Tuning a nanobody against a Halostagnicola protein

The target was a halobacterial output domain-containing protein from Halostagnicola.

Target sequence: MDLIRSNELTESHCIWDLIDAIAEVKEVEPSQLPPIYDTIDPEPIAALINDSGTDFELTFEYEDLQIRITPDRYQISADGEIATESDW

Starting nanobody, numbered sequentially along the chain: DVQLVESGGGLVQPGGSLRLSCAASGRTLSNDLMGWFRQAPGKAREFVVAILGNVTIKDAVSLEGRFTISRDNAKNTVYLQINSLRPEDTAVYYCASAGDSDFRGFNNEDAYDYWGQGTLVTVSS

The two are predicted to dock like this:
């Protein structure tokens, strides 16, 4: 287990890790995606992930993908199937 | 003059489904945190599910995937679809809204500014 990975998970509560994963699933560069702020406000999401004493599940749709977020990980589904998932 | 009005409650058989509606007047709900709560006889009111924008929010004590929240901004209305109804789902169901978008208290009654009067759902046993 890599301690640097643990620190990156803490720092990577930022929405950018999610956007990179979405871009990979869509096979595009992140700059080619529509601004995620047009779909969701990422600041409250990051606050929940960082400050969590509460278990939660957030779900939303973005670019025909189903996004599922919990305190520990994210999951991206396409066409009803999991395309990728990762721990924060 | 903000009003939230729940409707769609009634008597149903176990295994049935209901769709509850929460129509708002005096305030546009599209930017609000909207929550559904329920209170069974003799119990504390409990959180069911919430929505902010197009983001669905559940907590660990939320019931299984039997409860789905949705919103229709053109009708200024939020819905709760309840599937596979069980006798323990018998409760008064309340719709609530919070005007500020701080959803960190999404499962806390105190975070919500406006409340409907409730609609009764009875599941026969």
């Amino acid at each position: 287990m890599d301690l640097i990975r643990s620190n990156e998970l803490t720092e990577s509560h930022c929405i950018w890790d999610l956007i990179d994963a979405i871009a990979e699933v869509k096979e595009v560069e992140p700059s080619q995606l529509p601004p995620i702020y047009d779909t969701i406000d990422p600041e409250p999401i990051a606050a929940l992930i960082n400050d969590s004493g509460t278990d939660f599940e957030l779900t939303f749709e973005y670019e025909d993908l189903q996004i599922r977020i919990t305190p520990d990980r994210y999951q991206i589904s396409a066409d009803g199937e999991i395309a990728t998932e990762s721990d924060w | 003059d903000v009003q939230l009005v729940e409707s769609g409650g009634g008597l149903v058989q176990p295994g049935g489904s209901l769709r509850l509606s929460c129509a708002a007047s005096g305030r546009t709900l599209s930017n609000d945190l909207m929550g559904w709560f329920r209170q069974a006889p003799g119990k504390a009111r409990e959180f069911v599910v919430a929505i902010l924008g197009n983001v669905t929010i559940k907590d660990a004590v939320s019931l299984e995937g039997r409860f789905t929240i949705s919103r229709d901004n053109a009708k200024n209305t939020v819905y709760l679809q309840i599937n596979s109804l069980r006798p323990e789902d018998t409760a008064v169901y309340y719709c609530a809204s919070a005007g500020d978008s701080d959803f960190r208290g999404f499962n806390n009654e105190d975070a919500y500014d406006y409340w409907g009067q409730g609609t009764l759902v009875t599941v026969s046993s």

All structures and effects on binding here are computed estimates, untested by experiment.

The first step was S101G/F103L, in the nanobody's CDR3. Ser101 had no lasting contact with the target, while Phe103 lay against the target's helix at Pro44, Ile45 and Leu48. Predicted affinity improved, and this design became the incumbent. Leu103 kept only Ile45 and Gly101 made no contact, but CDR2 gained contacts with the target's Phe56, Glu57 and Thr59. The pair may have let the nanobody settle better, though neither mutation can be credited alone.

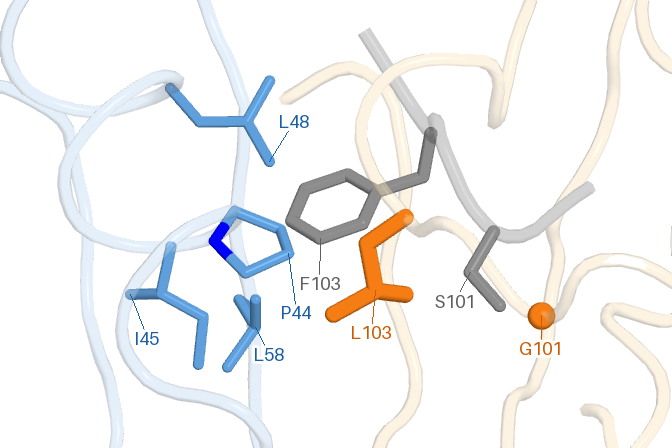
F103L and S101G near the target's Pro44, Ile45, Leu48 and Leu58, with old side chains gray, new ones orange and target residues blue. These views use one predicted model apiece and draw its polar contacts as dashes; some don't hold up in repeat predictions, and the text doesn't count them.

Next came N54Q/L103I/F106L. Asn54, in CDR2, grazed the target around Phe60, Leu103 touched its Ile45, and Phe106, in CDR3, rested on its Leu48, Thr54 and Phe56. Following these mutations, the target was predicted to be bound far more weakly. Gln54 stayed peripheral, Ile103 moved to Pro44 and Leu48, and Leu106 held only Leu48. Losing the ring's reach was a plausible cause.

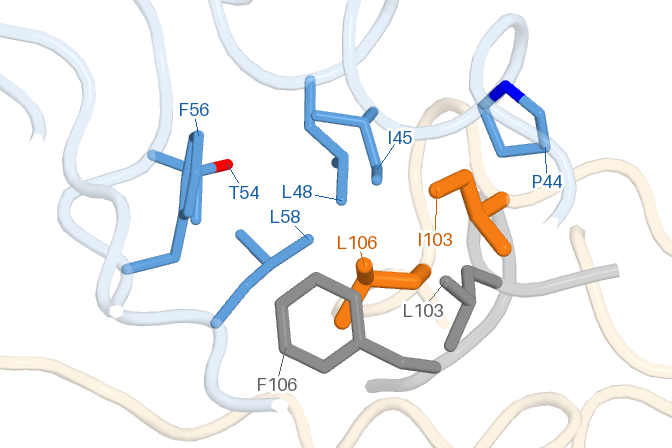
L103I and F106L with the target's Pro44, Ile45, Leu48, Thr54, Phe56 and Leu58.

In T56S/D59L/L103Q, the outgoing Thr56 of CDR2 had backbone and side-chain hydrogen bonds to the target's Thr59, Asp59 skimmed the target's Asp55 and Phe56, and Leu103 met its Ile45. Set against the incumbent, the variant's modeled binding was inferior. Ser56 kept only the backbone bond, Leu59 remained marginal and Gln103 let go. A polar amide probably suited the greasy helix face poorly.

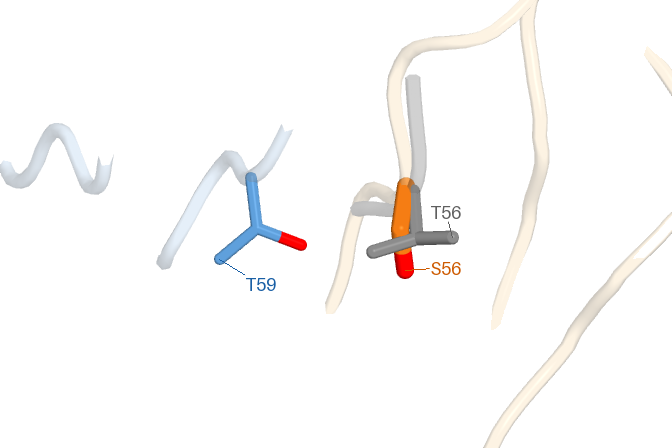
T56S beside the target's Thr59.

F106L was then tried alone, replacing the ring that spanned the target's Leu48, Thr54 and Phe56. When introduced, it severely impaired predicted binding. No reliable binding arrangement emerged, so there were no new contacts to read. Leucine is hydrophobic too, which suggests that the ring's size and flat shape mattered. This mutation could account for much of the second step's loss.

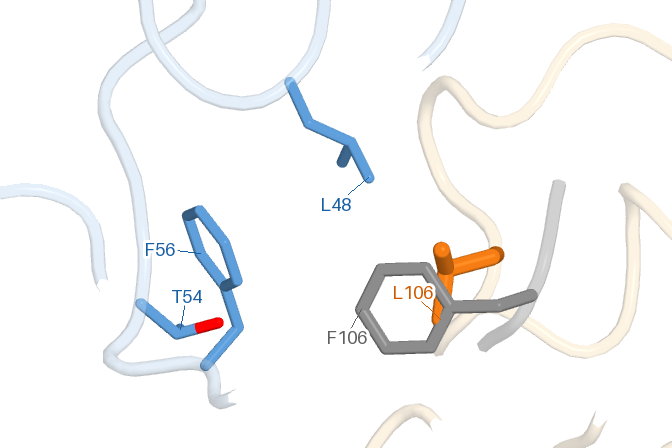
F106L with the target's Leu48, Thr54 and Phe56.

R104F changed a CDR3 arginine that lay along the target's Pro44 and Ala47. With it in place, the target was expected to be engaged less well. Phe104 touched only Ala47, and contacts with the target's Phe56, Glu57 and Thr59 were lost elsewhere. A long, flexible, positive side chain may fit this acidic target's helix better than a rigid ring.

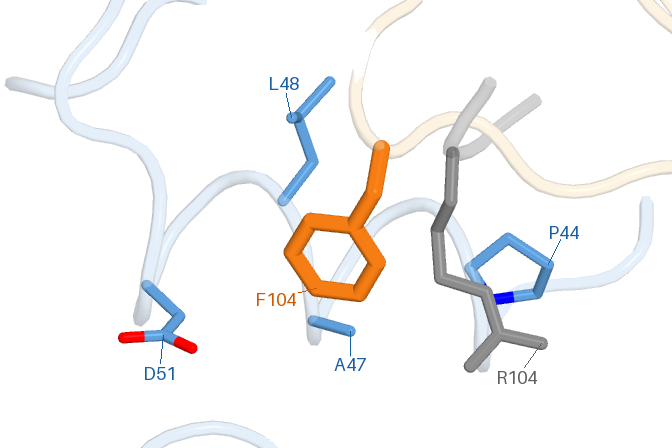
R104F with the target's Pro44, Ala47, Leu48 and Asp51.

The next step was K58R, in CDR2. Lys58 paired its backbone with the target's Glu57, leaned on that residue and formed a salt bridge with it. Predicted affinity rose, and K58R joined the incumbent. Yet Arg58 retained only the backbone hydrogen bond, and the nanobody's Thr56 lost its side-chain bond to the target's Thr59. The contacts did not explain the gain.

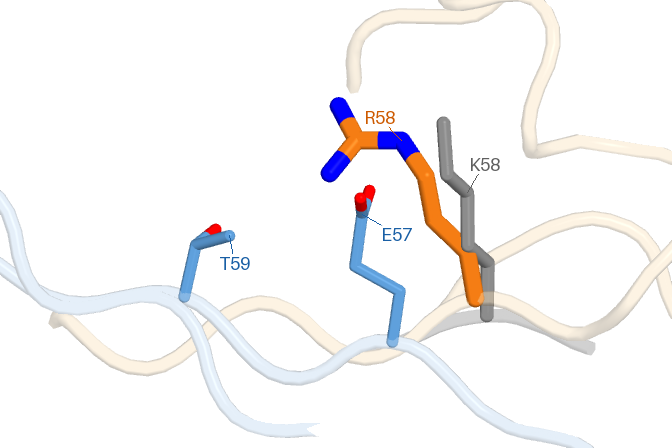
K58R beside the target's Glu57 and Thr59.

R58Y/R104W replaced the arginine bonded to the backbone of the target's Glu57 and the one lying along its Pro44, Ala47 and Leu48. After this exchange, modeled binding was weaker than the incumbent's. Tyr58 kept the backbone bond and leaned on Glu57, while Trp104 covered Ala47, Leu48 and Asp51. The rings found contacts, but giving up positive charge near acidic residues may have cost more.

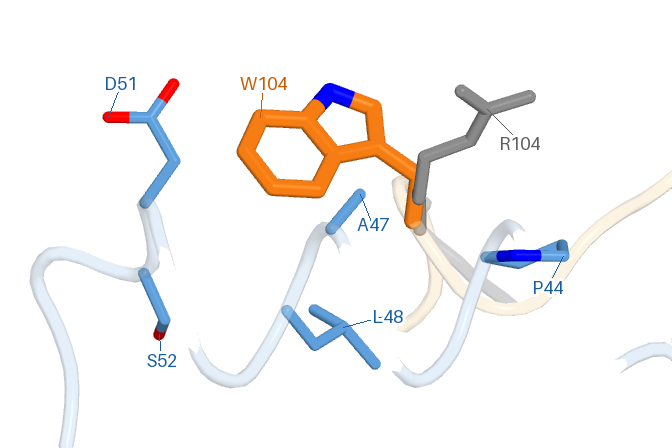
R104W with the target's Pro44, Ala47, Leu48, Asp51 and Ser52.

F106D put a small acid in place of the ring on the target's Leu48, Thr54 and Phe56. Compared with the incumbent, its predicted binding was far inferior. As with leucine, the complex could not be modeled with confidence. Both results pointed to a need for the large ring, and burying a charge against nonpolar residues would likely add a penalty.

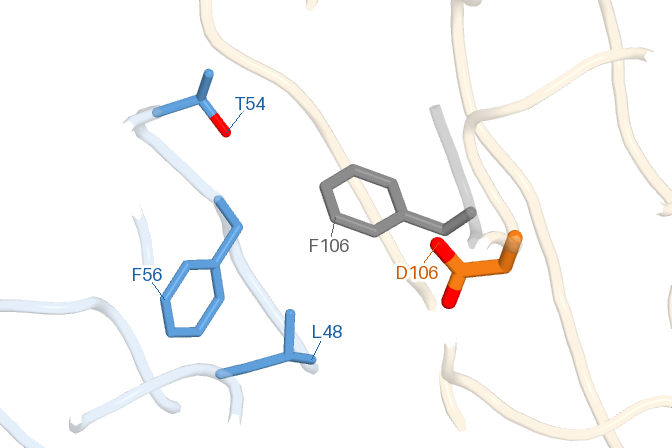
F106D with the target's Leu48, Thr54 and Phe56.

N54A trimmed a side chain that only brushed the target's Thr39, Thr59, Phe60 and Glu61. The mutation had essentially no effect on predicted binding, and the incumbent stayed. Ala54 still brushed all but Glu61, so the amide apparently contributed little.

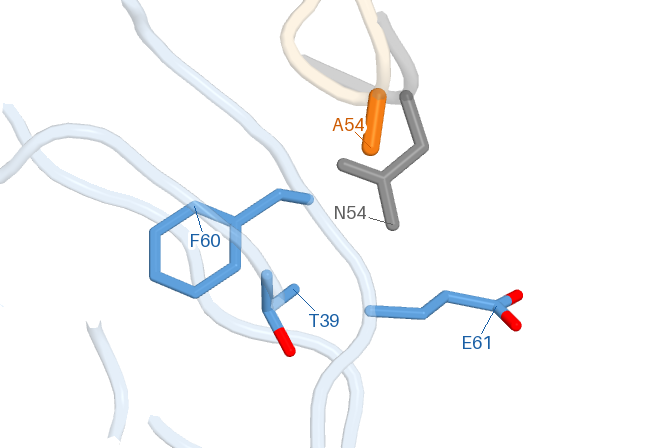
N54A near the target's Thr39, Phe60 and Glu61.

T56H/L103Y/N107L followed. Thr56 paired with the backbone of the target's Thr59, Leu103 touched its Ile45, and Asn107, in CDR3, had no stable partner. With these in place, the target was predicted to be engaged far less well. His56 kept the backbone bond, Tyr103 moved to Pro44 and Leu107 reached the target's Thr54. The nanobody's Ile57 and Arg104 lost contact with the target's Phe56 and Pro44 respectively, perhaps because the bulkier residues disturbed the fit.

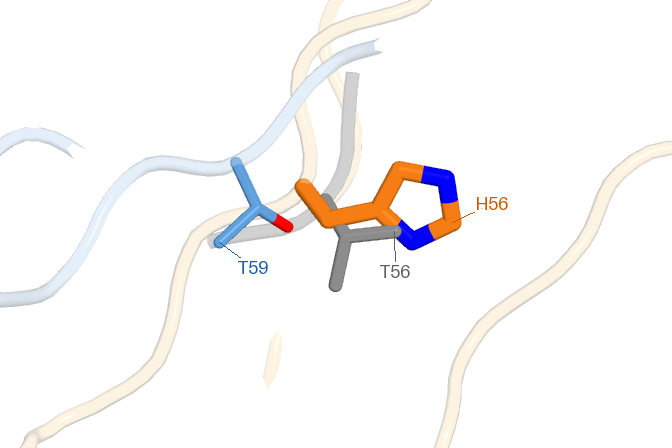
T56H beside the target's Thr59.

The following step was N54G/D59F/L103F. Asn54 and Asp59 sat at the fringe, near the target's Phe60 and Asp55 respectively, and Leu103 touched its Ile45. Predicted affinity worsened. Gly54 stayed marginal, Phe59 settled on the target's Thr54 and Asp55, and Phe103 spread across Ile40, Pro44, Ile45, Leu48 and Leu58. The nanobody's Ile57 lost the target's Phe56, but the cause of the decline was unclear. Broader contact was no guarantee of a better prediction.

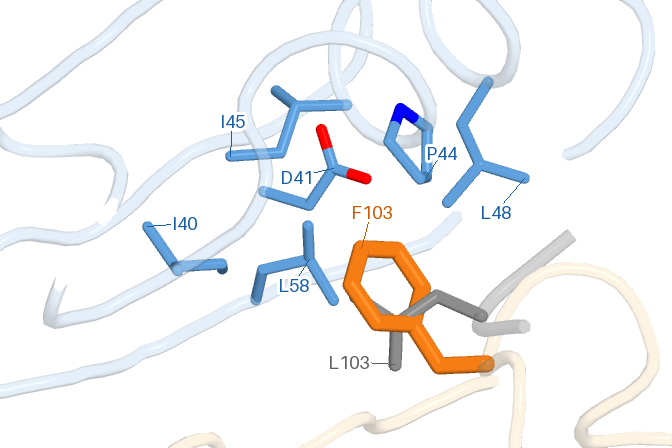
L103F with the target's Ile40, Pro44, Ile45, Leu48 and Leu58.

N54A/I57V/A98R altered the peripheral Asn54, the CDR2 residue Ile57, which lay on the target's Phe56 and Leu58, and Ala98, a CDR3 residue with no regular target contact. Following these mutations, the target was expected to be bound better, and all three entered the incumbent. Val57 kept only Leu58 and Arg98 made no contact, but the nanobody's Leu52 gained the target's Pro44, and Leu103 gained Pro44 and Leu48. Since N54A alone had been neutral, the other mutations or the combination probably helped seat the loops on the helix.

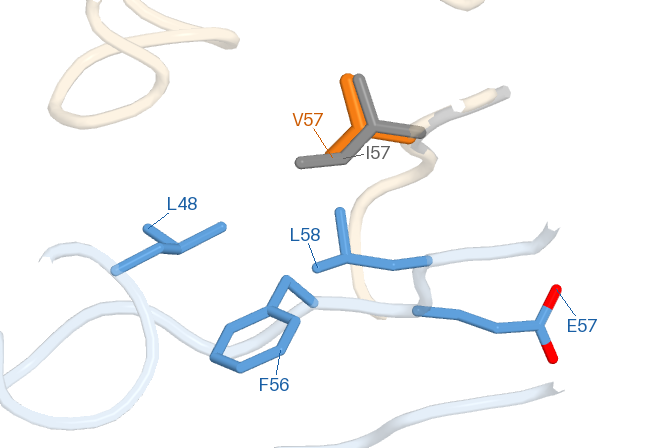
I57V with the target's Leu48, Phe56, Glu57 and Leu58.

L103I changed a leucine now nestled among the target's Pro44, Ile45, Leu48 and Leu58. Set against the new incumbent, the variant was computed to bind less well. Ile103 held Pro44 and Leu48 but missed Ile45 and Leu58. Isoleucine branches closer to the backbone, which probably kept it from filling the same space.

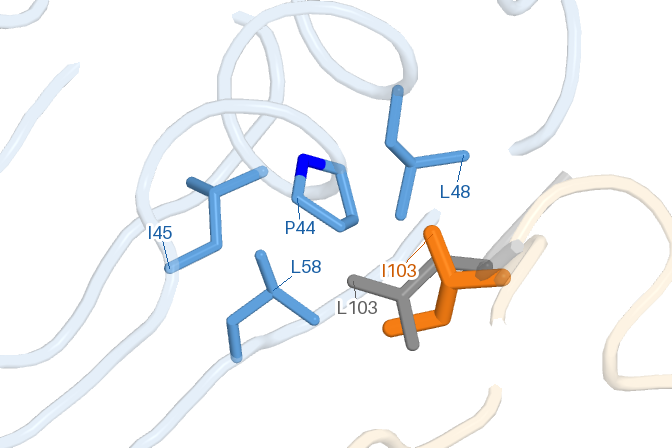
L103I with the target's Pro44, Ile45, Leu48 and Leu58.

L103Y offered the same hydrophobic patch a larger, aromatic side chain. When introduced, it impaired predicted binding. Tyr103 touched everything leucine had, but the nanobody's Leu52 came off the target's Pro44, and Arg104 came off Ala47 and Leu48. The ring seemed to fit at its neighbors' expense.

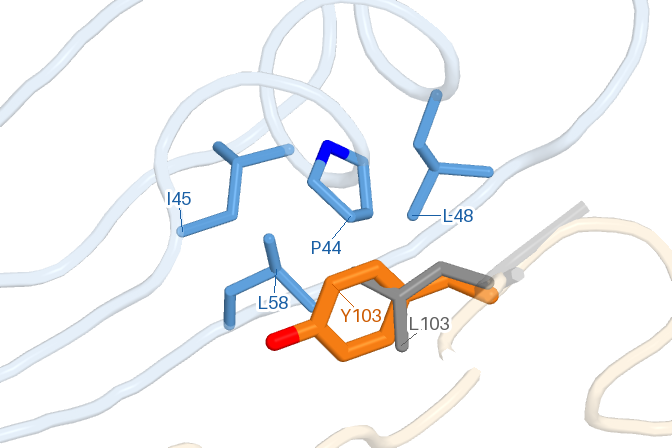
L103Y with the target's Pro44, Ile45, Leu48 and Leu58.

T56R/D59V returned to CDR2, where Thr56 paired with the backbone of the target's Thr59 and Asp59 skimmed its Asp55 and Phe56. With both in place, modeled engagement fell below the incumbent's. Arg56 kept the backbone bond, Val59 stayed marginal, and Arg58 gained a salt bridge to the target's Glu57. Leu103, however, lost the target's Leu58, which may have outweighed that gain.

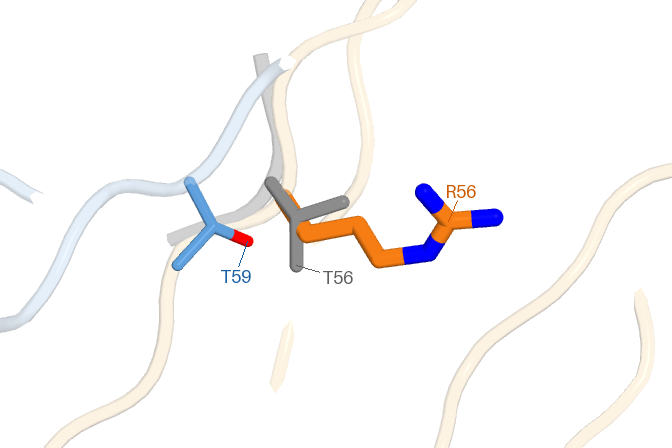
T56R beside the target's Thr59.

Then came T56S/L103Y, replacing the threonine paired with the target's Thr59 and the leucine in its hydrophobic patch. Predicted affinity dropped steeply. Ser56 and Tyr103 preserved their predecessors' contacts, but Arg104 left the target's Ala47, Leu48 and Asp51. The loss exceeded that of L103Y alone, suggesting that Thr56 mattered too, perhaps because its branched side chain favors a strand-like backbone.

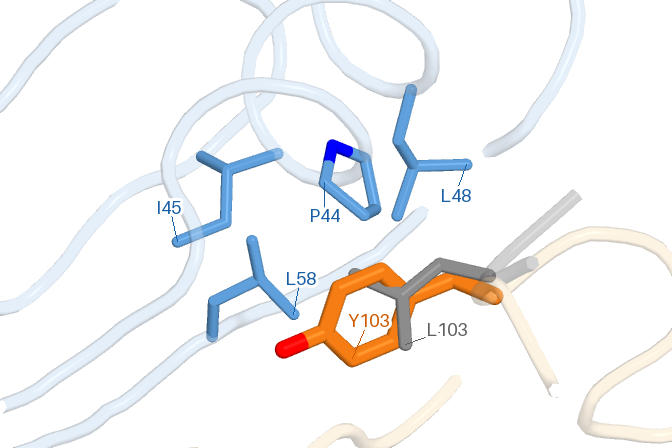
L103Y, here paired with T56S, among the target's Pro44, Ile45, Leu48 and Leu58.

L52V/G101D/F106R changed Leu52 in CDR2, which rested on the target's Pro44, Gly101, which grazed that proline, and Phe106, on the target's Leu48, Thr54 and Phe56. Afterward, the target was predicted to be bound far more weakly. Val52 lost contact, Asp101 met Pro44 but sat near the like-charged Asp41 of the target, and Arg106 only skimmed the ring's old site. Losing the ring was the likeliest cause, possibly compounded by repulsion.

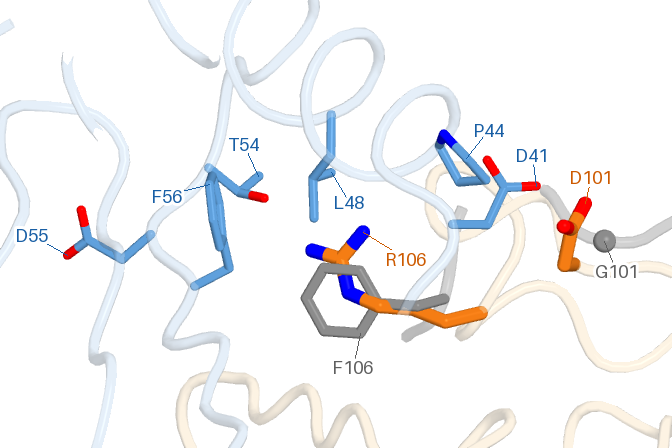
F106R and G101D with the target's Asp41, Pro44, Leu48, Thr54, Asp55 and Phe56.

L52K/T56R/L103R put positive charges in place of Leu52 on the target's Pro44, Thr56 beside its Thr59, and Leu103 in its hydrophobic patch. Against the incumbent, modeled binding was far inferior. The nanobody shifted position. Lys52 formed salt bridges with the target's Asp41 and Glu43, and Arg56 kept the backbone bond, but Arg103 abandoned the patch and Arg104 lost Ala47 and Leu48. New ion pairs apparently could not replace the lost nonpolar packing.

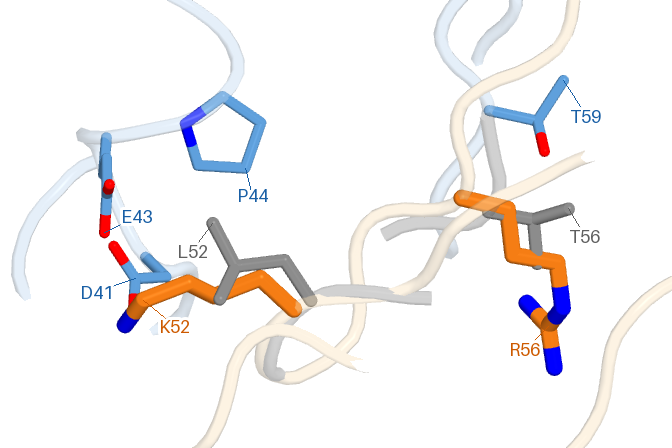
L52K and T56R with the target's Asp41, Glu43, Pro44 and Thr59.

The best design overall carried N54A/I57V/K58R/A98R/S101G/F103L. It was predicted to bind far better than the starting nanobody, with a confidently modeled interface.

Final sequence: DVQLVESGGGLVQPGGSLRLSCAASGRTLSNDLMGWFRQAPGKAREFVVAILGAVTVRDAVSLEGRFTISRDNAKNTVYLQINSLRPEDTAVYYCASRGDGDLRGFNNEDAYDYWGQGTLVTVSS

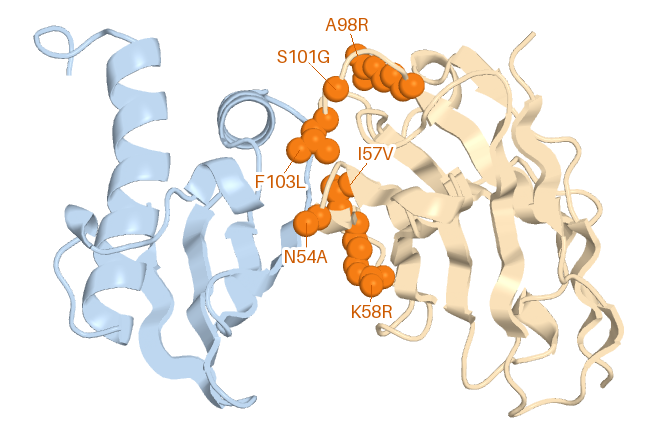
The final complex, with the target pale blue, the nanobody pale orange and side chains that differ from the start as orange spheres.

Against this target, the predictions favor a nanobody that covers the hydrophobic surface between helix and strand while pairing with that strand's backbone. In CDR3, they favor phenylalanine at 106, on the target's Leu48, Thr54 and Phe56, and leucine at 103, among its Pro44, Ile45, Leu48 and Leu58. Arginine was preferred to aromatics at 104, along the target's Ala47, Leu48 and Asp51.

In CDR2, they favor Thr56 and Arg58, bonded to the backbone of the target's Thr59 and Glu57. Compact nonpolar residues completed the interface: Leu52 on the target's Pro44, Val57 on its Leu58, the never-varied Val55 on its Ile40, Leu58 and Phe60, and framework Ala60 against its Asp55. The nanobody's position 54 tolerated alanine.

The predictions argue against replacing Phe106, against isoleucine or tyrosine at 103 and, less directly, against polar residues there or an acid at 101. Extra salt bridges and broader contacts were not favored when they came at the expense of the hydrophobic fit.